# Designing an antibody Fv against a transcriptional regulator

Our target is a transcriptional regulator, or possibly one domain of it: MTLTDASRHPFSDHPHAPASTCSAEHPESTVIRDVLSRLGDKWSLLVIGLLHDRSLRFTELQRRIDGISHRMLTQTLRSLERDGLVSRTSYPEIPPRVEYAATPLGRSLAEPVLGLVGWAAEHHAEIDAAREAYDGA

We start from this antibody Fv: VH: QVQLVQSGSELKKPGASVKVSCKASGYNLNNVLIHWVRQAPGQGLEWMGWILWGPEITTYADDFKGRFVFSLDTSVSTAYLQISSLKAEDTAVYYCARVDDKTKQFAYWGQGTLVTVSS VL: DIVMTQSPLSLPVTPGEPASISCKSSQSPPSDELANYLFAWYLQKPGQSPQLLIYWASNRASGVPDRFSGSGSGTDFTLKISRVEAEDVGVYYCKQQLFRVAFGQGTKLEIK

Folding the sequences together gives this model.
Amino acid sequence: MTLTDASRHPFSDHPHAPASTCSAEHPESTVIRDVLSRLGDKWSLLVIGLLHDRSLRFTELQRRIDGISHRMLTQTLRSLERDGLVSRTSYPEIPPRVEYAATPLGRSLAEPVLGLVGWAAEHHAEIDAAREAYDGA
Amino acid sequence: QVQLVQSGSELKKPGASVKVSCKASGYNLNNVLIHWVRQAPGQGLEWMGWILWGPEITTYADDFKGRFVFSLDTSVSTAYLQISSLKAEDTAVYYCARVDDKTKQFAYWGQGTLVTVSS
Amino acid sequence: DIVMTQSPLSLPVTPGEPASISCKSSQSPPSDELANYLFAWYLQKPGQSPQLLIYWASNRASGVPDRFSGSGSGTDFTLKISRVEAEDVGVYYCKQQLFRVAFGQGTKLEIK
């Protein structure tokens, strides 16, 4: 059984650096993981895809993203704004008009995001079929 | 069956706008891409970009960023291509198309809409 | 962006004779482990919308006669018509897709 336990070697023998110390070892790997973890949710990618070429109000974003709650969209926009990928602009109207748009940094992310969105739209049936086969086994 | 039916030909002057429609019949269109393809007279096919049915996420080929705008009206199952500030070089047939899931290719095309721009 | 270069651009053919159209891509199309390339051929007959002939580089679309065949790998792809008929007149386009769609410039097949 020792060889079966060797399956733990790739991960258990490579201790994760404590979060407090990982900043000193490999800055590139920490940055990549941080970016991917923050952008790896579906709401962030859809919002980037919607905003890369236009400004939209909150209600317009919510309408266009089926299944997103007000709370989830609020959290997503806040996170993207914090990352410098989305900007929020308030126009002095009554009531104030608030719009969201991609920053230059956010727009630089658009091509890989649009590639992923387009792939998902055109290949989801293959994924659905694979899931059905798996679940029926 | 999947059908794409486009609006009729248009004759416009330079500087005007045009809005081409592409009505998709039948099925639930959520998460389907509608592609737009241009063909100038005597020229080949040029891919213009796509719009995602539902959230209306868009992509434009580089030559079509700016004056070309894709949109949807889901209440009538219709995609639109709007071209503003028309130029003579915008004279072309404009097609909508969508991918067939089995072939992963444009198996469904609209009949095309001729837009003519002349003074 | 991906550039698709077809040759010849004009192809006059005597009925009953074979025809061959080449398409060279600036980048290899996506493929699976079995070399099934995401690559297609279309025919646009006079006055009509384009119609799909070949997908995955070598598979005939539904209703396409077996005189049409596709082949190729990497960046070089070929459409062959074993015996040209009058109904085959039109413009043939190659197409591939990576993130964006690219068409070849077209090959006009005519009966001479």

The structures, and whether each mutation raises or lowers binding, are computational predictions that no measurement has confirmed.

## Heavy-chain side chains facing the target helices

We begin with phenylalanine in place of H:Ile57, in CDR-H2, a mutation predicted to be deleterious. (H: and L: mark the heavy and light chains, each numbered sequentially, and residues without a prefix belong to the target.) The isoleucine rests against Leu46, Gly49, Leu50 and Val117, a nonpolar patch on the target's helices. With phenylalanine, the complex cannot be modelled reliably, so we can only suspect that a rigid ring fits less well than a branched chain. The starting design remains the current lead.

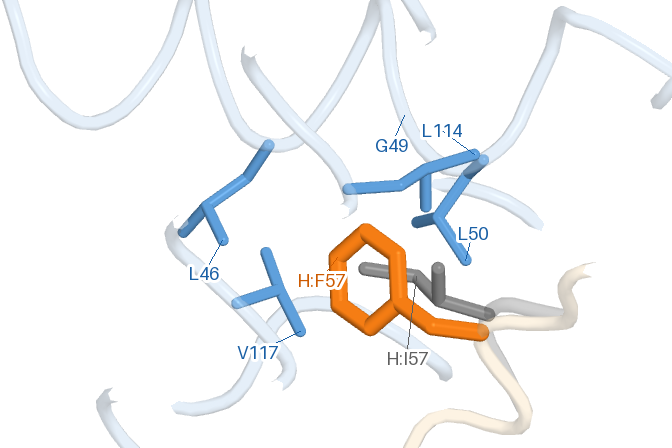
Phenylalanine (orange) in place of H:Ile57 (gray), with target residues Leu46, Gly49, Leu50, Leu114 and Val117 in blue. Each close-up shows one of several predicted models, with close polar atoms joined by dashes; the discussion ignores those that don't recur across predictions.

Now we move to CDR-H1, where serine in place of H:Leu33 is computed to be unfavorable. The leucine lies across Gly118, Ala121 and Glu122. Glycine and alanine leave a shallow spot on a helix that a partner's side chain can cover. Serine is probably too short and polar for that job, although we have no dependable structure to check. We keep the leucine.

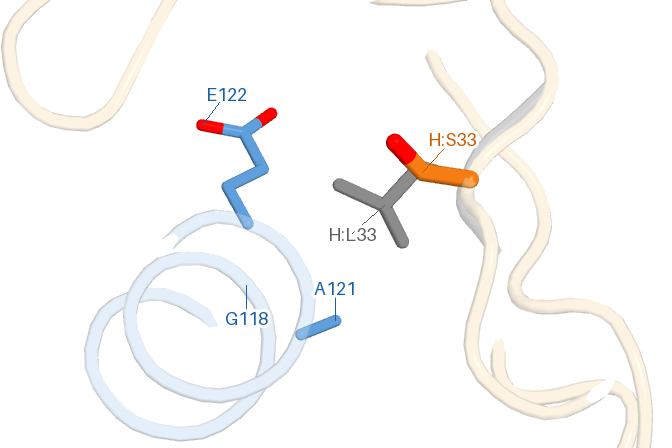
Serine in place of H:Leu33, beside target Gly118, Ala121 and Glu122.

What about a larger residue? Phenylalanine in place of H:Leu33 is also predicted to be deleterious. Again the binder's placement is uncertain, so we cannot say what becomes of the leucine's contacts. Since phenylalanine is nonpolar too, the likely lesson is that size and shape matter here as well.

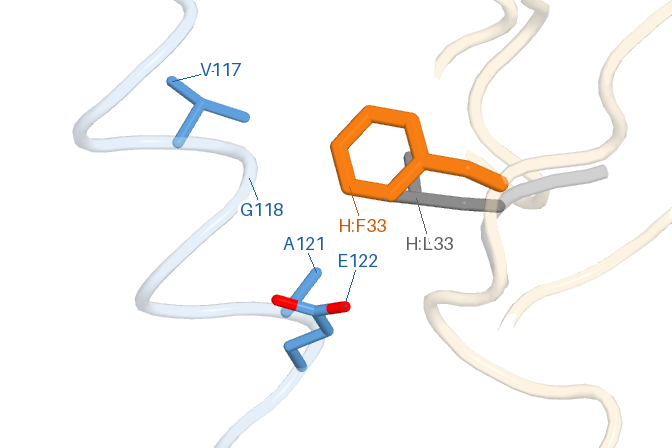
Phenylalanine in place of H:Leu33, with target Val117, Gly118, Ala121 and Glu122.

Back in CDR-H2, methionine in place of H:Thr59 is predicted to be beneficial. The threonine only grazes Leu114, whereas the methionine settles against it. A longer, flexible, nonpolar side chain can plausibly bury surface that threonine hardly reaches. This design becomes the current lead, and we carry H:Met59 forward.

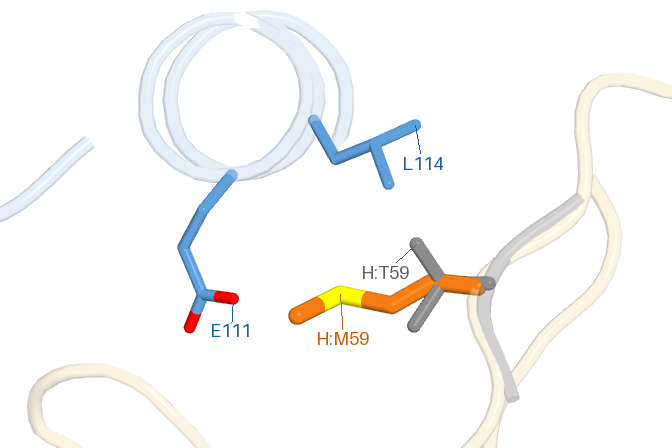
Methionine in place of H:Thr59, near target Glu111 and Leu114.

## The CDR1 loops of both chains

Tyrosine in place of H:Asn31, in CDR-H1, is predicted to be neutral. The asparagine just brushes Ala121, and the tyrosine makes similarly glancing contact with Ala121 and Asp66. The ring apparently finds little to hold at this edge of the interface, and we leave the current lead as it is.

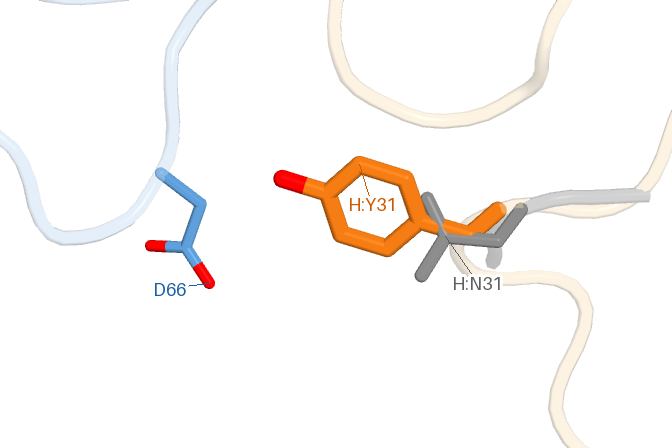
Tyrosine in place of H:Asn31, shown with target Asp66.

Over in CDR-L1, the design with asparagine in place of L:Leu38 is computed to be favorable. Neither residue makes a lasting contact with the target, so the contacts do not explain this result. An effect on the loop's shape is possible, but that is speculation. L:Asn38 joins H:Met59 in the current lead.

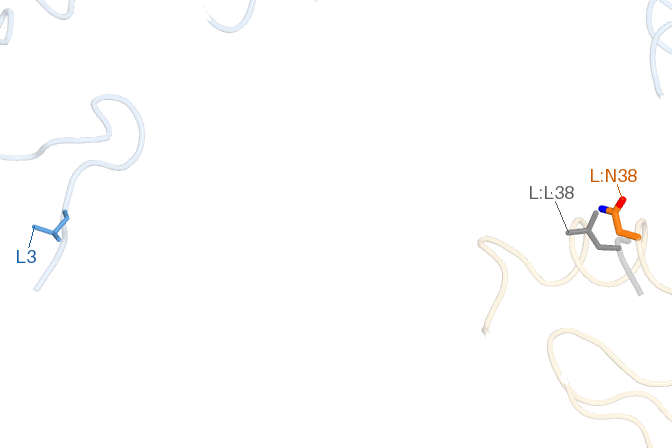
Asparagine in place of L:Leu38, shown with target Leu3.

## CDR-H2 and its CDR-H1 neighbor

Next comes asparagine in place of H:Pro55, in CDR-H2, and its predicted effect is neutral. In the current lead, the proline's backbone forms a hydrogen bond with Arg64. The asparagine leans against that arginine without the bond, while H:Ile57 regains a contact with Leu46 that the current lead lacks. These changes may roughly cancel, and the proline stays.

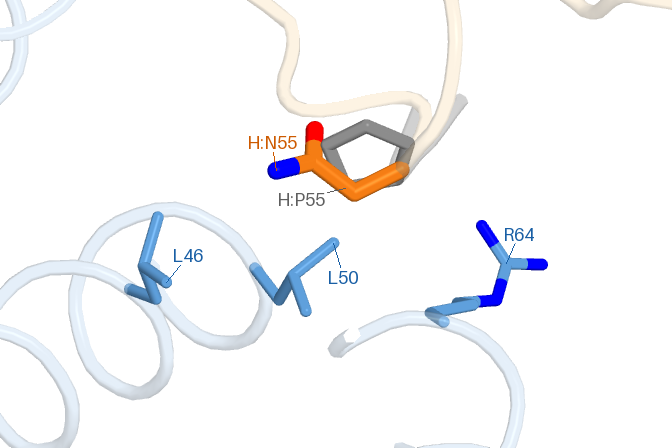
Asparagine in place of H:Pro55, with target Leu46, Leu50 and Arg64.

At the start of the same loop, phenylalanine in place of H:Trp50 is computed to be unfavorable. Tryptophan spreads its double ring over Leu114, Val117 and Gly118. Phenylalanine loses Val117 and only skims Leu114 and Gly118. Being aromatic seems insufficient, because the side chain also has to reach the helix. We retain the tryptophan.

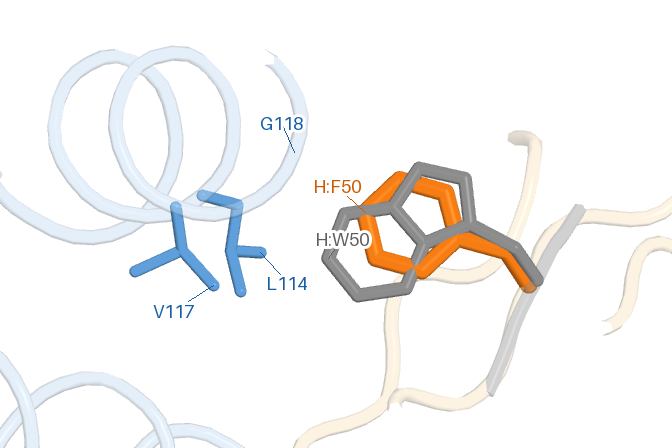
Phenylalanine in place of H:Trp50, facing target Leu114, Val117 and Gly118.

Returning to CDR-H1, we try isoleucine in place of H:Leu33, which is predicted to be deleterious. Like leucine, it sits against Gly118, Ala121 and Glu122, so the local contacts give no clear reason. The hydrogen bond from H:Pro55 to Arg64 disappears, but the design with H:Asn55 lacks that bond too, with no predicted penalty. Perhaps branching next to the backbone subtly alters the fit. The current lead is unchanged.

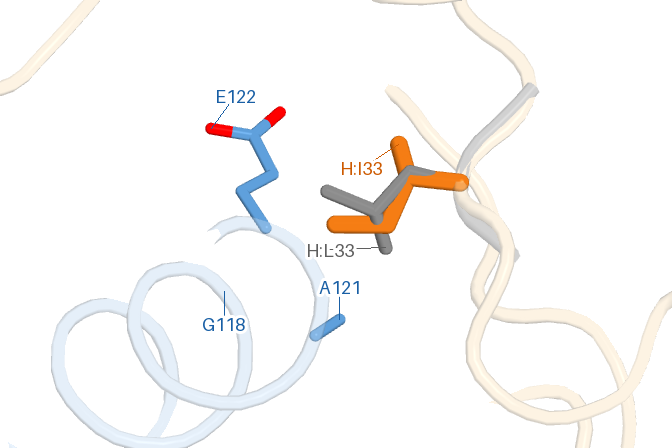
Isoleucine in place of H:Leu33, with target Gly118, Ala121 and Glu122.

With tyrosine in place of H:Leu33, the computed effect is strongly unfavorable. No trustworthy arrangement of the complex emerges to compare with the leucine's. We might infer that the ring and its hydroxyl crowd the helix around Gly118. Notice that a smaller residue, an isomer and the aromatic residues all fall short, which suggests a site closely matched to leucine.

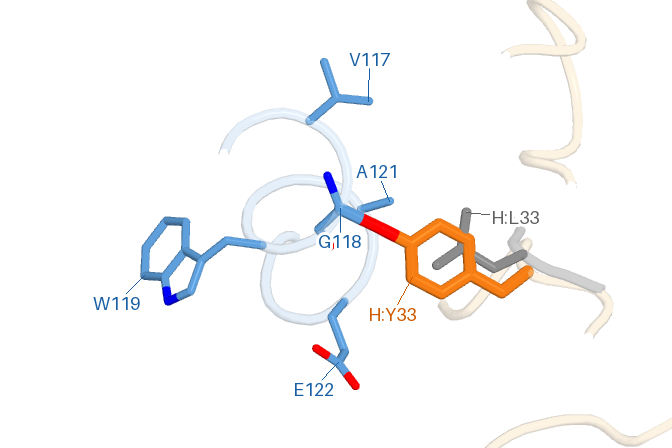
Tyrosine in place of H:Leu33, with target Val117, Gly118, Trp119, Ala121 and Glu122.

Now consider aspartate in place of H:Thr58, in CDR-H2. This mutation is predicted to be strongly deleterious. The threonine hydrogen-bonds to His52 through the backbone, and also to Asp53 and Arg54 in the adjoining target loop. Aspartate trades that network for salt bridges with Arg54 and Arg64.

The neighbors shift as well. H:Pro55 and H:Glu56 lose their backbone hydrogen bonds and H:Ile57 leaves Gly49, although new contacts appear, including a salt bridge from H:Glu56 to Arg63. The added charge pairs seem a poor exchange for well-aligned hydrogen bonds, and a negative charge near Asp53 may add to the cost. We stay with threonine.

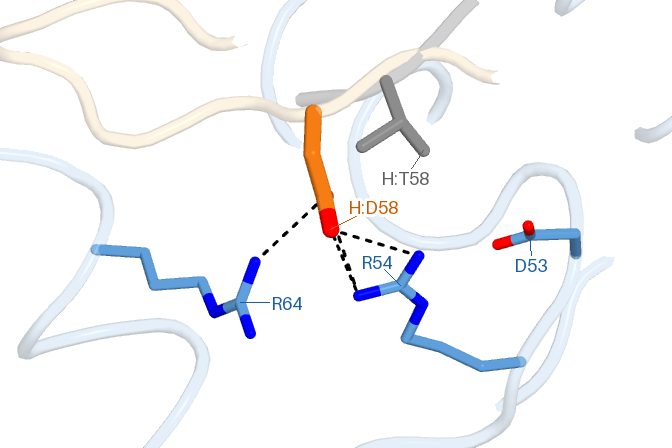
Aspartate in place of H:Thr58, with target Asp53, Arg54 and Arg64.

Threonine in place of H:Trp50 gives a design computed to be highly unfavorable. Where tryptophan covers Leu114, Val117 and Gly118, threonine has no consistent hold on the target. H:Ile57 picks up Leu46, but H:Leu33 loses Gly118, and the hydrogen bonds from H:His35 to Glu122 and from H:Pro55 to Arg64 break. The penalty grows as we go from phenylalanine to threonine, suggesting that the large ring both buries surface and seats its neighbors. Tryptophan remains.

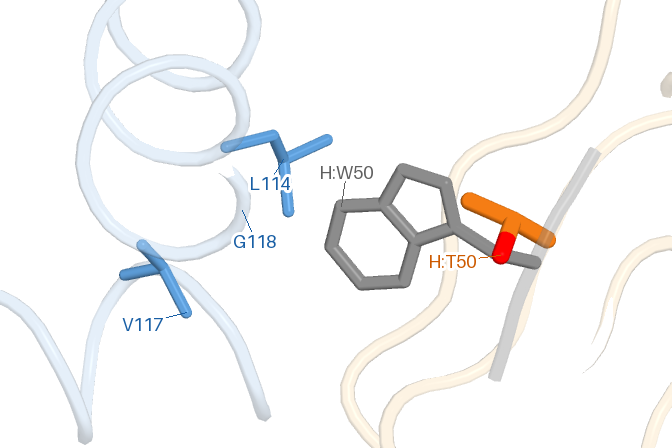
Threonine in place of H:Trp50, facing target Leu114, Val117 and Gly118.

Further along the loop, tryptophan in place of H:Pro55 is predicted to be deleterious. The proline's backbone hydrogen bond gives way to packing against Leu46 and Arg64, plus a hydrogen bond to the arginine's own backbone. Those contacts look attractive and do not account for the result. Since asparagine is tolerated, the cost more likely comes from accommodating the bulk than from losing proline. We set this design aside.

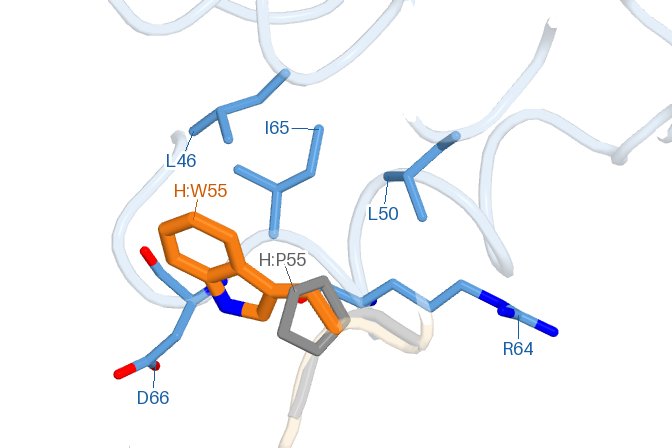
Tryptophan in place of H:Pro55, with target Leu46, Leu50, Arg64, Ile65 and Asp66.

## CDR-L3, CDR-H2 and CDR-H3

In CDR-L3, isoleucine in place of L:Phe99 is predicted to be beneficial. The phenylalanine lies against Gly115, and the isoleucine keeps that contact while also meeting Glu111, one helical turn away. Glycine leaves the helix backbone exposed, and a compact branched group may nestle there more easily than a ring. We add L:Ile99 to the current lead.

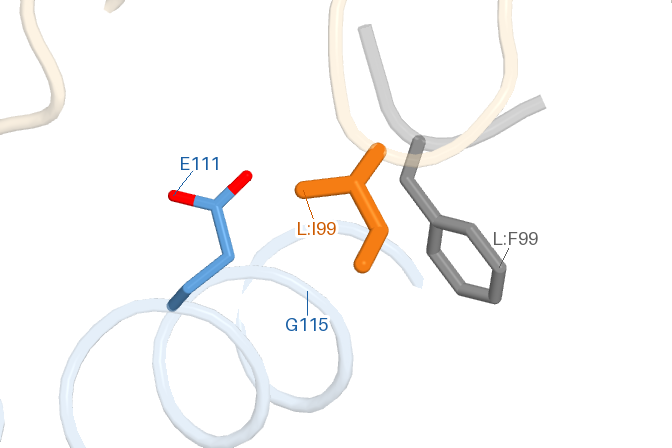
Isoleucine in place of L:Phe99, beside target Glu111 and Gly115.

On this background we revisit phenylalanine in place of H:Ile57, and it is computed to be strongly unfavorable. This time we have a structure to read. The ring keeps the isoleucine's contacts with Gly49, Leu50 and Val117 and adds Leu46 and Leu114, while H:Glu56 gains a salt bridge with Arg64. However, the backbone hydrogen bonds on either side vanish, from H:Glu56 to Arg54 and from H:Thr58 to His52. The ring probably pries this stretch away from the target, so we keep isoleucine.

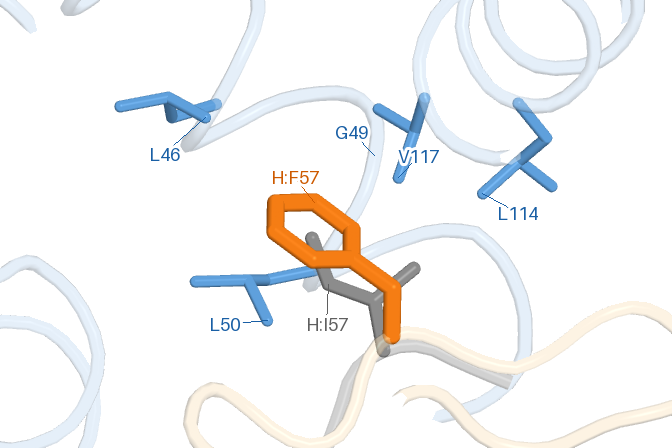
Phenylalanine in place of H:Ile57, among target Leu46, Gly49, Leu50, Leu114 and Val117.

In CDR-H3, asparagine in place of H:Asp101 is predicted to be neutral. Neither side chain engages the target in a sustained way, which is consistent with the charge mattering little here. The mutation is not carried forward.

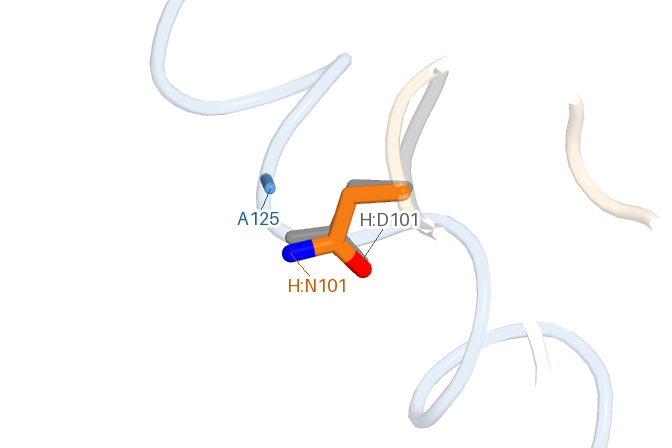
Asparagine in place of H:Asp101, shown with target Ala125.

## The whole interface

The best design overall combines H:Met59, L:Asn38 and L:Ile99. Together they are computed to be strongly favorable relative to the start, and the interface is modelled with moderate confidence.

Here is its sequence: VH: QVQLVQSGSELKKPGASVKVSCKASGYNLNNVLIHWVRQAPGQGLEWMGWILWGPEITMYADDFKGRFVFSLDTSVSTAYLQISSLKAEDTAVYYCARVDDKTKQFAYWGQGTLVTVSS VL: DIVMTQSPLSLPVTPGEPASISCKSSQSPPSDELANYNFAWYLQKPGQSPQLLIYWASNRASGVPDRFSGSGSGTDFTLKISRVEAEDVGVYYCKQQLIRVAFGQGTKLEIK

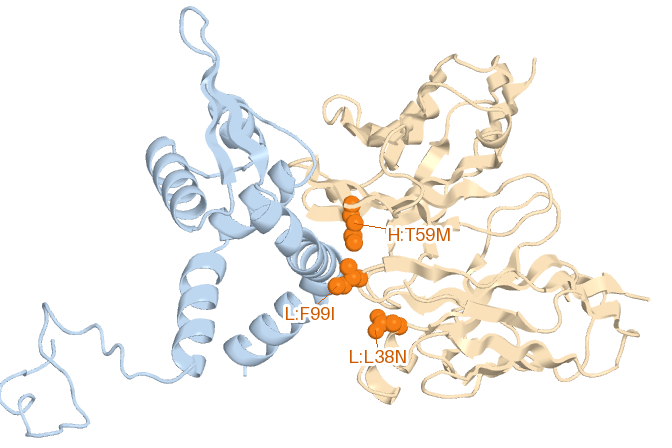
The final complex, with the target in pale blue, the binder in pale orange and the side chains that differ from the start as orange spheres.

So what does this target want from a binder? Along its helices, the predictions favor nonpolar side chains of closely matched shape. That means a broad tryptophan at H:50 over Leu114 and Gly118, leucine at H:33 by Gly118 and Ala121, and isoleucine at H:57 against Gly49, Leu50 and Val117. They also favor a long methionine at H:59 to reach Leu114, and a compact isoleucine at L:99 by Glu111 and Gly115. Asparagine is preferred at L:38, for reasons the contacts leave open.

Around that core, the predictions favor threonine at H:58, bonded to His52, Asp53 and Arg54, together with the backbone bond from H:Glu56 to Arg54. The model also pairs Glu122 with H:His35 and L:Gln97, Glu126 with H:Lys104 and L:Tyr37, and Glu111 with L:Arg100. This points to hydrogen-bond donors and positive charges opposite the target's glutamates, although no mutation tests those partners.

The predictions argue against shrinking H:Trp50, replacing H:Leu33, putting aspartate at H:58, or introducing bulky rings at H:55 or H:57. Above all, they favor keeping the backbone hydrogen bonds to His52 and Arg54 over trading them for extra packing or salt bridges.